# Side-chain swaps in a nanobody against a Streptomyces DUF3515 protein

The target is a DUF3515 domain-containing protein from an unclassified Streptomyces.

Target sequence: MSALLALAACSPGDSQARVDPPSTPPADIAGFCAALHKELPETVAGLARTPTEPESGLTAAWGGSAIVLRCGIPKPPKMADPKQEGVHVNDVAWLLEKLPGGEFRFTTGMRKAYTEVRVDREHATDAGMLVGLSDVIAKTVPEGISSY

Starting nanobody, numbered sequentially rather than by an antibody scheme: QVQLQESGGGLVQPGGSLRLSCAASGFTLGDYIISWVRQAPGEGREWVSYIKPGGDRTYYADSVKGRFTIARDNVKNTLYLLMDSLKSDDTAVYYCARAEQVELGDYVLRFKFVWGQGTQVTVSS

Modelled complex:
């Protein structure tokens, strides 16, 4: 006798943001990501920090899944695409990618760990929301070319 | 008009050496971050090395550290990549690149890359 429980659909981001952490990065990159994670701001673009599921020191979120960070990703395929554009926000260069549905992905360049920030359409209008994240990255992740 | 022109590629044996040149025109090369980027057959582009303005601030991918040296001659307005101990995995088209400013802002600067046409390096026994 199998009783099927009524499944209540849980929206992503009700109390946690569903974020797939990257595969475990090399030890040096993991160290940079740990330092970065410790310094992450409590708010981004006026949005409060949201716990991630699964829990990981490589991931963070704000406003549910409105803004999602992953540190220690492999080199993005488009990092050196000749048509790619970027933004400099303070001392950090970010590769700029437009995603389906009006979302944007920003990935740091010229740093020894790749940090990816994905932003939903509602919050993607101004790269200025990256100012605080840029400051944390500059403080915690050395300049250079990532080993990963 | 900002332009970059690579030269110095060719066919070499494994263990051999080459010097690549990137002649810059339309801007002062020493004022910018300039990069060497390579693309192997059937692959995406891979950042190899870059040099920052002022002094000897140079950066390398781990795959080339100890074998490649990036250098800049401000008198000739030319960037170099000195490649030693070449391996078959170094076979690629090598490009130099500079970011070109597209928009101005107080803390946000949008950019895209200016690329040269590339120079072929082939390492084959």
């Amino acid at each position: 006798m199998s009783a099927l429980l009524a499944l209540a659909a849980c929206s992503p981001g009700d109390s946690q943001a569903r974020v797939d952490p990257p595969s475990t990065p090399p030890a040096d990159i993991a160290g940079f990501c740990a330092a970065l994670h410790k310094e992450l701001p409590e708010t981004v673009a006026g949005l409060a920090r949201t716990p991630t599921e699964p829990e990981s020191g490589l991931t963070a979120a704000w406003g549910g899944s409105a803004i999602v960070l992953r540190c220690g990703i492999p080199k993005p395929p488009k990092m050196a695409d000749p048509k790619q554009e970027g933004v400099h926000v303070n001392d950090v260069a970010w590769l700029l990618e437009k995603l389906p549905g009006g979302e944007f992905r920003f990935t740091t360049g010229m740093r020894k760990a790749y940090t990816e920030v994905r932003v939903d359409r509602e919050h993607a209008t101004d790269a200025g929301m990256l100012v605080g994240l840029s400051d944390v990255i500059a403080k915690t992740v050395p300049e250079g070319i990532s080993s990963y | 008009q900002v332009q970059l022109q690579e030269s110095g590629g060719g066919l070499v044996q494994p263990g051999g050496s080459l010097r690549l040149s990137c002649a810059a025109s339309g801007f002062t090369l020493g004022d910018y971050i300039i990069s060497w980027v390579r693309q192997a057959p059937g692959e995406g582009r891979e950042w190899v090395s870059y040099i920052k303005p002022g002094g000897d601030r140079t950066y390398y991918a781990d795959s080339v550290k100890g074998r490649f040296t990036i250098a800049r001659d401000n008198v000739k307005n030319t960037l170099y990549l000195l490649m030693d101990s070449l391996k078959s995995d170094d076979t690629a088209v090598y490009y130099c690149a500079r970011a070109e400013q597209v928009e101005l802002g107080d803390y946000v600067l949008r950019f895209k890359f200016v690329w040269g046409q590339g120079t072929q390096v082939t390492v084959s026994s």

All structures and binding effects described here are computed, not measured.

## F111->V

Binder F111, in CDR3, makes a backbone-to-backbone hydrogen bond with target G86 and packs against the strand residues G86, V87, H88 and A93. As far as predicted binding goes, swapping it for valine is highly detrimental.

V111 keeps the hydrogen bond and still touches V87 and H88, but no longer packs on G86 or A93. Valine is probably too short to cover the surface that the ring does. The starting nanobody remains the best design so far.

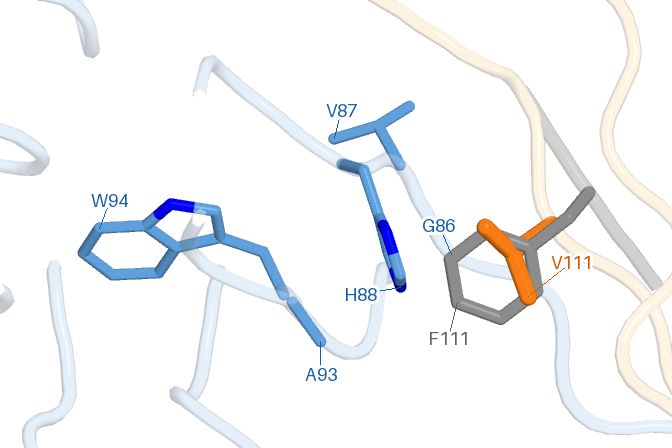
F111->V, with the old side chain in gray, the new one in orange, and target G86, V87, H88, A93 and W94 in blue. In every panel, a dashed line is a polar contact in that particular model; some don't hold up in repeat predictions, and the text doesn't count them.

## Y50->W and K112->G

Binder Y50, in CDR2, lies against target M110, G144 and I145 and hydrogen-bonds to the G144 backbone. Binder K112, in CDR3, rests on target E85. Against the best design so far, these swaps are predicted to leave a much poorer binder.

W50 keeps the packing and adds target E143, but loses the hydrogen bond. G112 makes no lasting contact, and binder V108 leaves target A127. The missing hydroxyl or a more flexible CDR3 could each be responsible, and neither swap is kept.

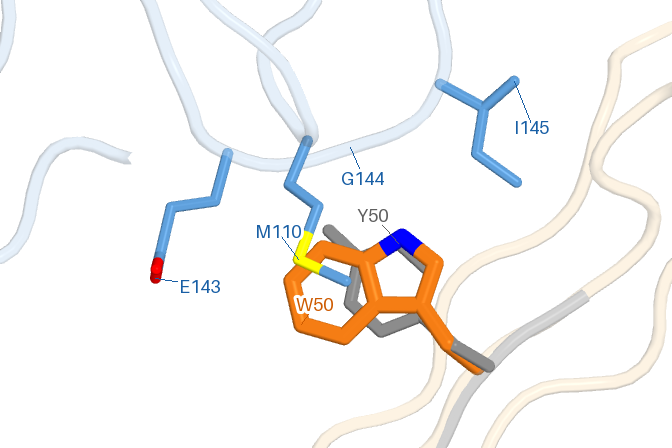
Y50->W beside target M110, E143, G144 and I145.

## I33->W and F111->L

Binder I33, in CDR1, touches target M110, while binder F111 covers the strand surface around target V87. In this mutant, the modelled bond with the target is far weaker than in the best design so far.

W33 still touches M110, now joined by binder W47. L111 keeps its backbone bond but loses target H88, and binder W115 loses its hydrogen bond to the target P82 backbone. Leucine may be a poor substitute for a flat ring, although the bulk of W33 could also matter. Both swaps are dropped.

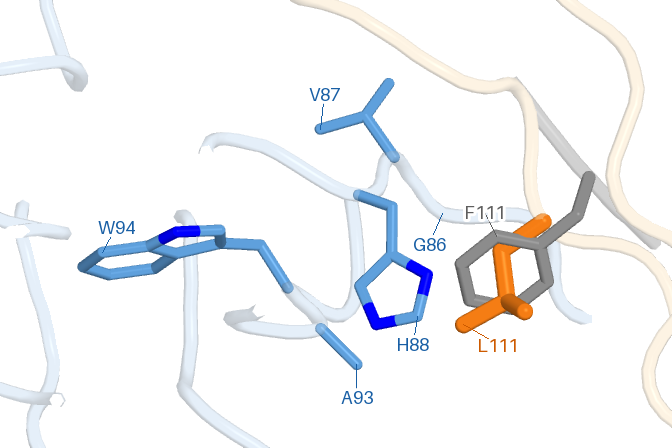
F111->L against target G86, V87, H88, A93 and W94.

## Y50->T

Here threonine replaces binder Y50, the ring that sits on target M110, G144 and I145. Predicted binding is greatly diminished.

The nanobody adopts a different pose, in which T50 only grazes target D126 and G128. This suggests that the tyrosine's packing and hydrogen bond help set the orientation of the whole binder. Y50 stays.

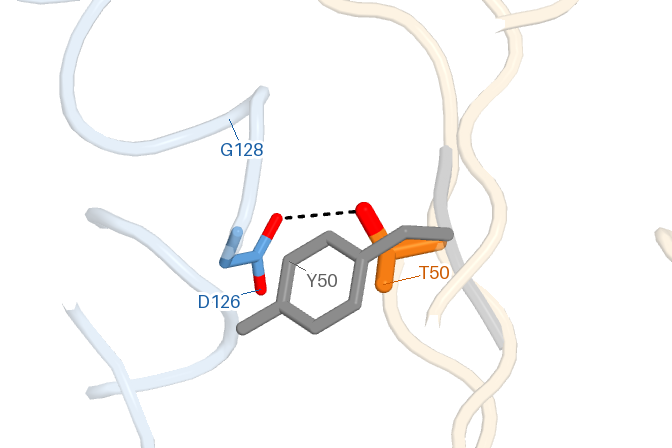
Y50->T near target D126 and G128, with the old binder laid onto the new pose.

## F111->S

This mutant puts a small polar side chain where binder F111 meets target G86, V87, H88 and A93. Per the model, the swap probably lowers affinity a great deal.

S111 retains only the backbone bond to G86. Binder K52 gains packing on target E143, but that apparently cannot make up for the lost ring. The swap is discarded.

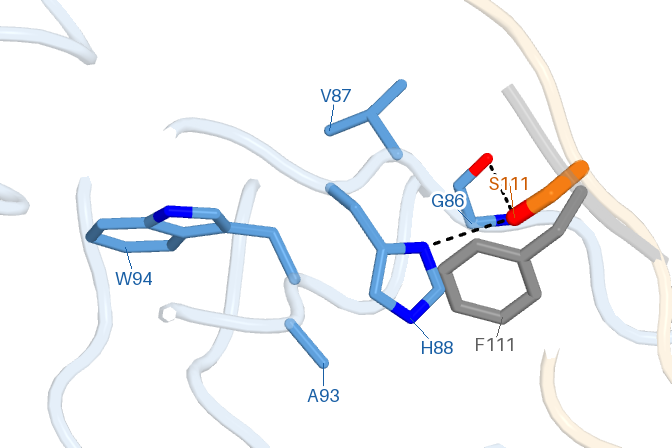
F111->S with target G86, V87, H88, A93 and W94.

## Y59->N and F113->H

Binder Y59, in CDR2, hydrogen-bonds to target E143 and packs against E143 and G144. Binder F113, in CDR3, just brushes target P82 and Q84. For predicted binding, this pair of swaps is strongly detrimental.

N59 touches only G144, and H113 stays in marginal contact with Q84. Losing the hold on E143 is a plausible cause, though the histidine may share the blame. Neither swap is carried forward.

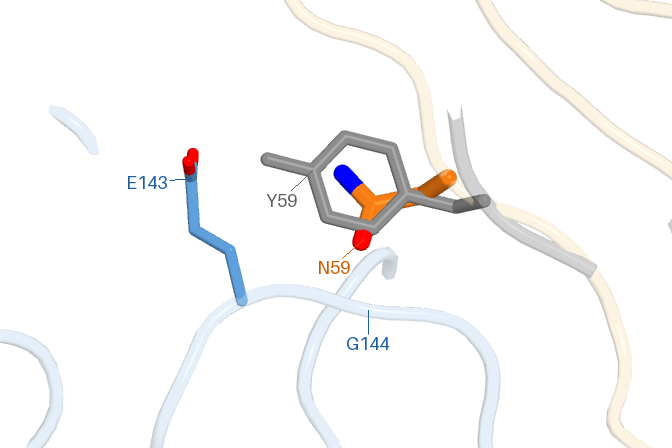
Y59->N beside target E143 and G144.

## Y59->R and R110->N

Both old residues engage acidic groups: binder Y59 hydrogen-bonds to target E143, and binder R110, in CDR3, forms a salt bridge with target E85. The swaps are predicted to make a far poorer binder than the best design so far.

The mutant cannot be placed reliably on the target, so there are no new contacts to interpret. Disturbing both polar contacts at once may be too costly, and the pair is set aside.

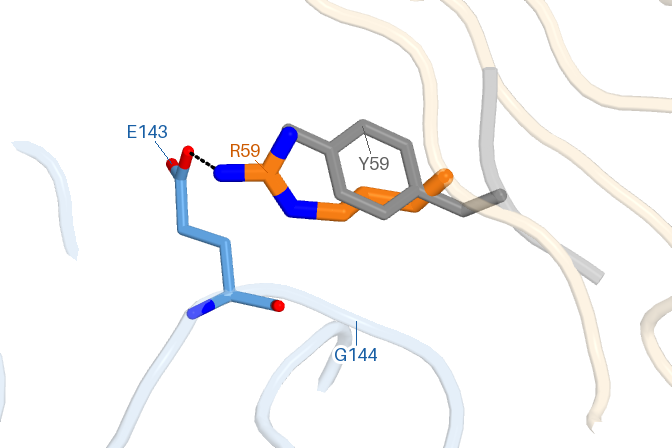
Y59->R with target E143 and G144.

## K52->F, R110->I and F111->T

Binder K52, in CDR2, and R110 form salt bridges with target E143 and E85 respectively, and binder F111 lies on the target's strands. With all three swapped, the computed association is much weaker than in the best design so far.

No trustworthy bound arrangement emerges. The mutant removes two charge pairings and an aromatic ring, any of which could explain the loss. None of the swaps is kept.

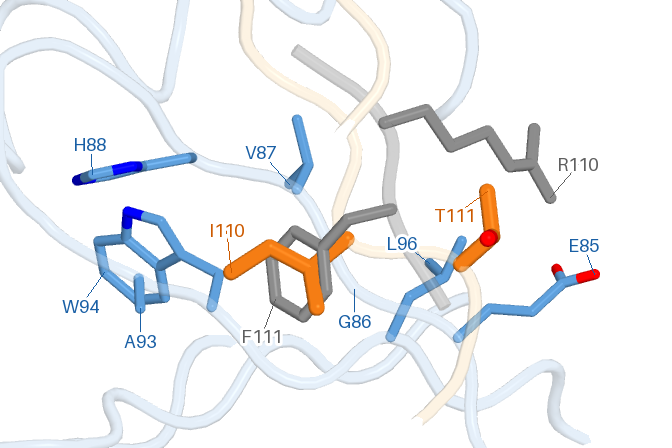
F111->T and R110->I with target E85, G86, V87, H88, A93, W94 and L96.

## F111->N

Here asparagine replaces binder F111 over target G86, V87, H88 and A93. Modelled binding is sharply diminished.

This single swap leaves the binder's placement uncertain. A small polar amide probably suits the nonpolar side chains of V87 and A93 poorly. The starting nanobody is still the best design so far.

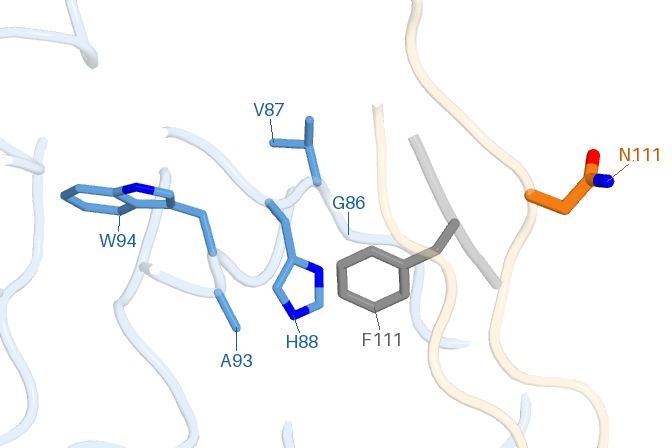
F111->N with target G86, V87, H88, A93 and W94.

## L109->S

Binder L109, in CDR3, pairs its backbone with that of target H88 and also packs against that residue. Per the model, swapping it for serine probably boosts affinity.

S109 keeps the backbone hydrogen bond and gives up the packing, while binder F113 gains contact with target L95. The contacts do not clearly explain the gain, though a smaller side chain may let CDR3 settle differently. This mutant becomes the best design so far.

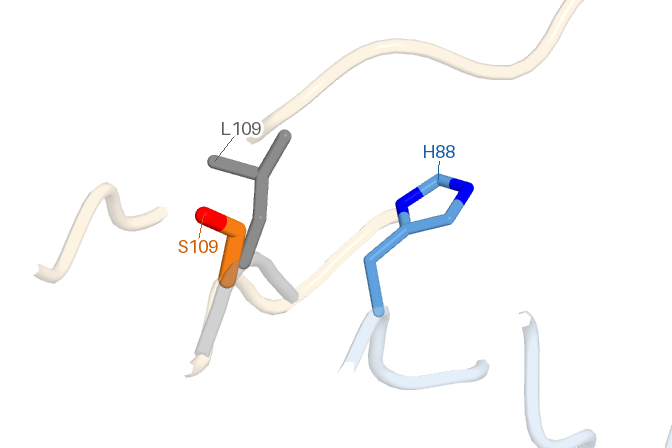
L109->S next to target H88.

## Y59->S

Serine now replaces binder Y59, which hydrogen-bonds to target E143 and lies against E143 and G144. Where predicted binding is concerned, the swap is detrimental.

S59 only skims target G144 and I145. In CDR3, binder V108 loses target V89 and A127, and binder K112 loses target E85. Serine has a hydroxyl too, but seems too short to deliver it to E143. Y59 is retained.

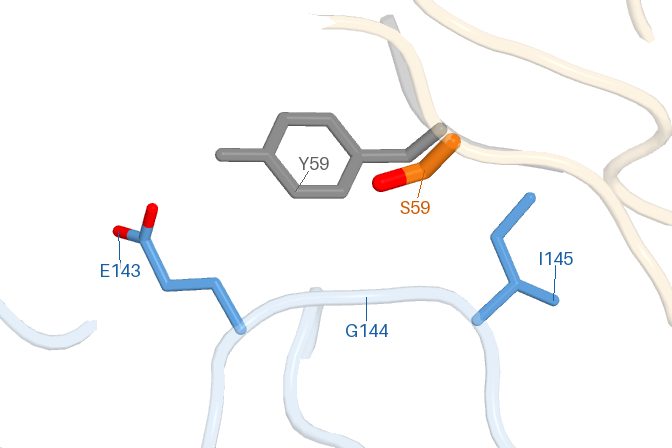
Y59->S near target E143, G144 and I145.

## Y59->D, S109->Y and F113->L

Binder Y59 contacts target E143 and G144, binder S109 bonds to the target H88 backbone, and binder F113 rests on target L95. Against the best design so far, these swaps are predicted to leave binding about the same.

D59 trades E143 for a salt bridge with target K112 and a hydrogen bond to the target I145 backbone. Y109 adds packing on H88, while L113 has no persistent contact. Elsewhere, binder W115 gains target A80 and binder Y107 loses target V131. Gains and losses may cancel, and the swaps are not adopted.

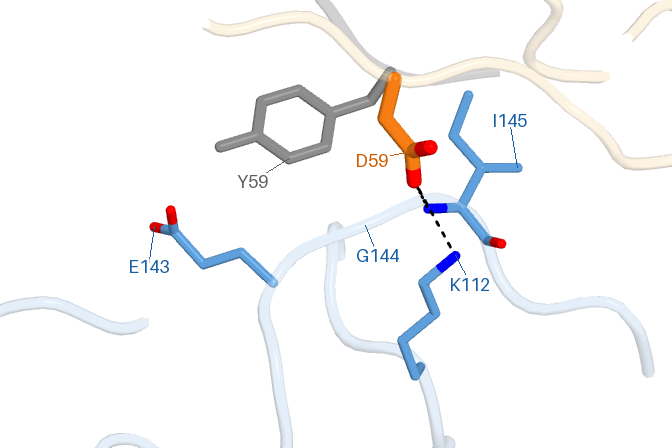
Y59->D among target K112, E143, G144 and I145.

## V108->I and F111->Y

Binder V108, in CDR3, touches target V89 and A127. Binder F111 at this stage covers target G86, V87, H88, A93 and L95. In this mutant, the predicted bond with the target is stronger than in the best design so far.

I108 touches only V89. Y111 preserves the backbone bond and all the packing except that on L95, which binder F113 also loses. Framework R45 exchanges packing on target A80 for a backbone hydrogen bond to it.

Keeping an aromatic ring probably explains why tyrosine is tolerated, but neither swap can be credited alone with the gain. Both join S109 in the best design so far.

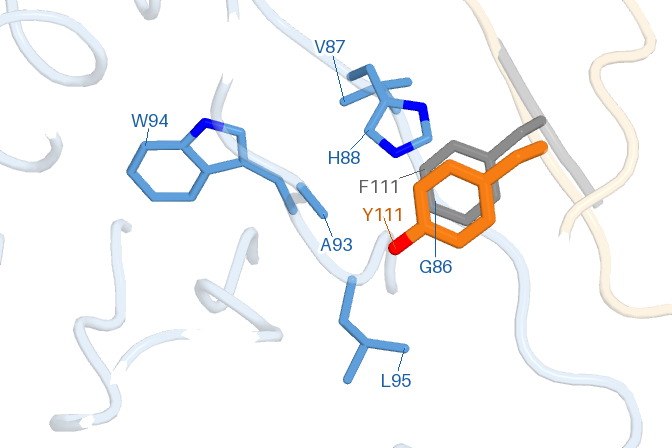
F111->Y against target G86, V87, H88, A93, W94 and L95.

## Y107->Q and F113->L

Binder Y107, in CDR3, makes only glancing contact with target H88, V89 and N90, and binder F113 now leans on target Q84. With both swapped, computed binding is essentially unaffected.

Q107 hydrogen-bonds to N90, including backbone to backbone, and packs on target N90 and V131. L113 keeps Q84. Binder Y50 gains a hydrogen bond to the target M110 backbone, and binder Y111 gains target E85 but loses A93. New hydrogen bonds may yield little when they replace bonds to water. Neither swap is kept.

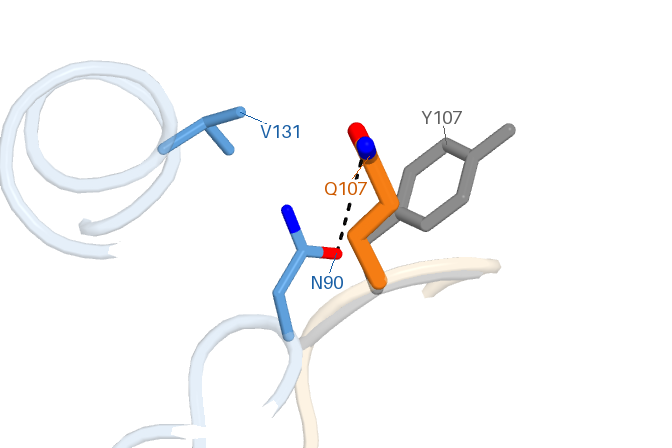
Y107->Q beside target N90 and V131.

## Q101->L

Binder Q101, in CDR3, has no consistent contact with the target. Per the model, swapping it for leucine probably does little to affinity.

L101 barely reaches target H88. Binder Y111 gains packing on target E85 and W94, while binder K112 loses a salt bridge it has been making with E85. Position 101 seems peripheral in this design, and glutamine stays.

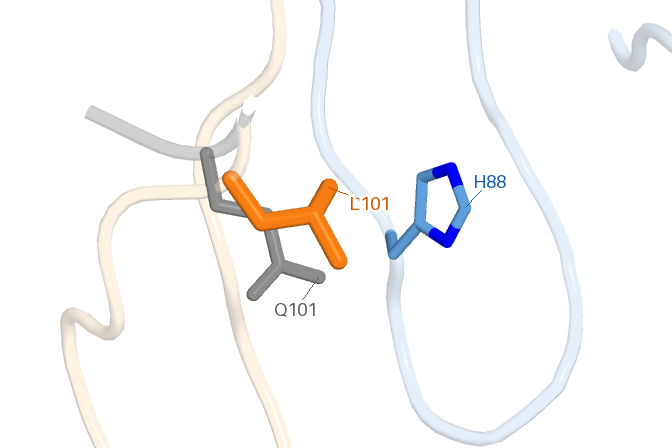
Q101->L near target H88.

## A99->M, R110->H and F113->Y

All three positions lie in CDR3. Binder A99 makes no stable contact, R110 forms a salt bridge with target E85, and F113 touches target Q84. As far as predicted binding goes, the combination is beneficial.

M99 reaches target M110, H110 hydrogen-bonds to E85 and packs against it, and Y113 stays on Q84. Binder Q101 gains a hydrogen bond to target H88, and binder Y111 adds target E85 and W94. Binder K112 loses its contacts with E85, so both salt bridges to that residue are gone.

Added packing, including the longer methionine on a nonpolar patch, may outweigh those charge pairs, but no swap is tested alone. All three enter the best design so far.

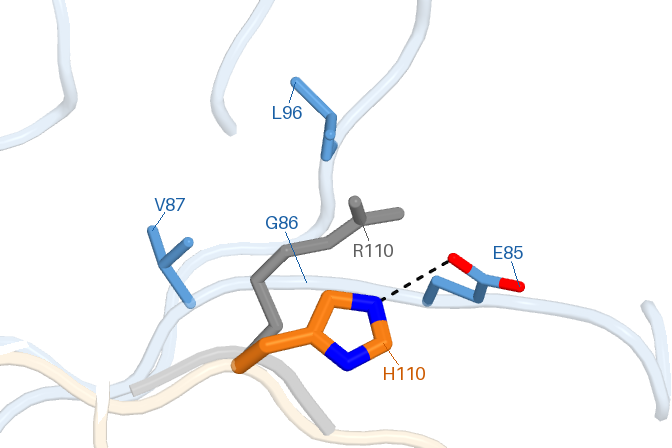
R110->H with target E85, G86, V87 and L96.

## M99->V, S109->L and Y111->F

Binder M99 touches target M110, and binder S109 bonds to the target H88 backbone. Binder Y111 covers target E85 through H88, A93 and W94, and hydrogen-bonds to the backbones of G86 and L95. Against the best design so far, the swaps are predicted to leave a poorer binder.

V99 scarcely reaches target H88 or M110, and L109 keeps the backbone bond without adding packing. F111 covers the same surface but lacks the hydroxyl to bond with L95. Binder I108 loses target V89, while binder W47 gains target Q84. Any of the three swaps could contribute, and none is kept.

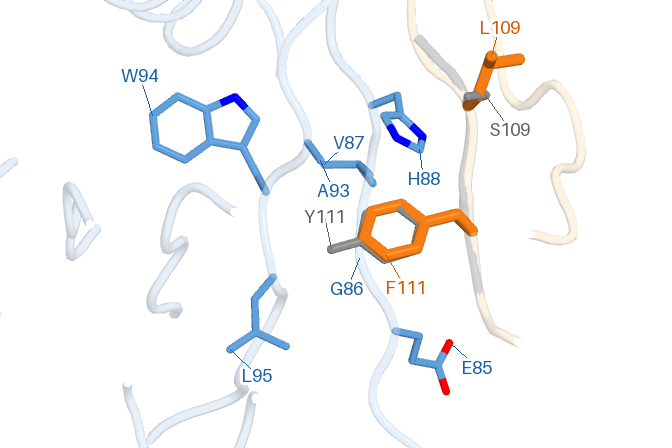
Y111->F and S109->L with target E85, G86, V87, H88, A93, W94 and L95.

## The final design

The best design overall carries A99->M, V108->I, L109->S, R110->H, F111->Y and F113->Y, all in CDR3. It is predicted to bind far better than the starting nanobody, and its interface is modelled with confidence.

Final sequence: QVQLQESGGGLVQPGGSLRLSCAASGFTLGDYIISWVRQAPGEGREWVSYIKPGGDRTYYADSVKGRFTIARDNVKNTLYLLMDSLKSDDTAVYYCARMEQVELGDYISHYKYVWGQGTQVTVSS

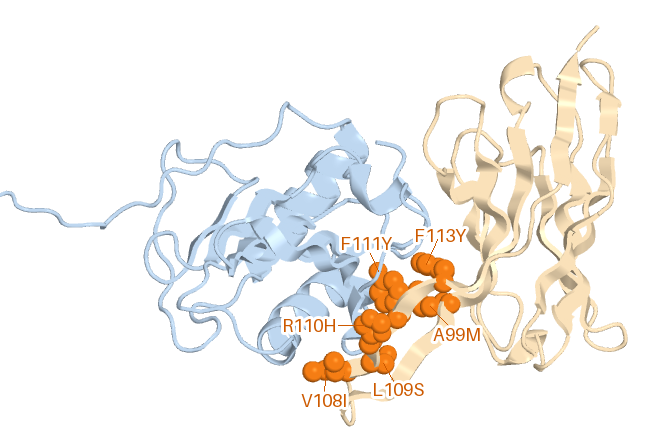
The final complex, with the target in pale blue, the binder in pale orange and the side chains that differ from the start as orange spheres.

## What this target wants from a binder

The predictions favor a CDR3 that runs alongside a target strand, with binder positions 107, 109 and 111 making backbone bonds to target N90, H88 and G86. Position 111 needs an aromatic ring, and tyrosine can also bond to the target L95 backbone. Serine is preferred to leucine at binder 109. Binder M99, I108, H110 and Y113, facing target M110, V89, E85 and Q84 respectively, are supported only as parts of combinations.

In CDR2, the predictions favor keeping Y50 and Y59 on the target's E143 to I145 loop, where they combine packing with hydrogen bonds. Aspartate at 59, which pairs with target K112, is tolerated in one combination. Binder K52 supplies a salt bridge to target E143, and framework R45 and W115 hold the region around target P82, though none of these three is tested alone.

The predictions argue against small or nonaromatic side chains at binder 111, against shrinking Y50, and against short neutral residues at 59. Extra contacts are no guarantee of progress, since a mutant can add hydrogen bonds without improving predicted binding.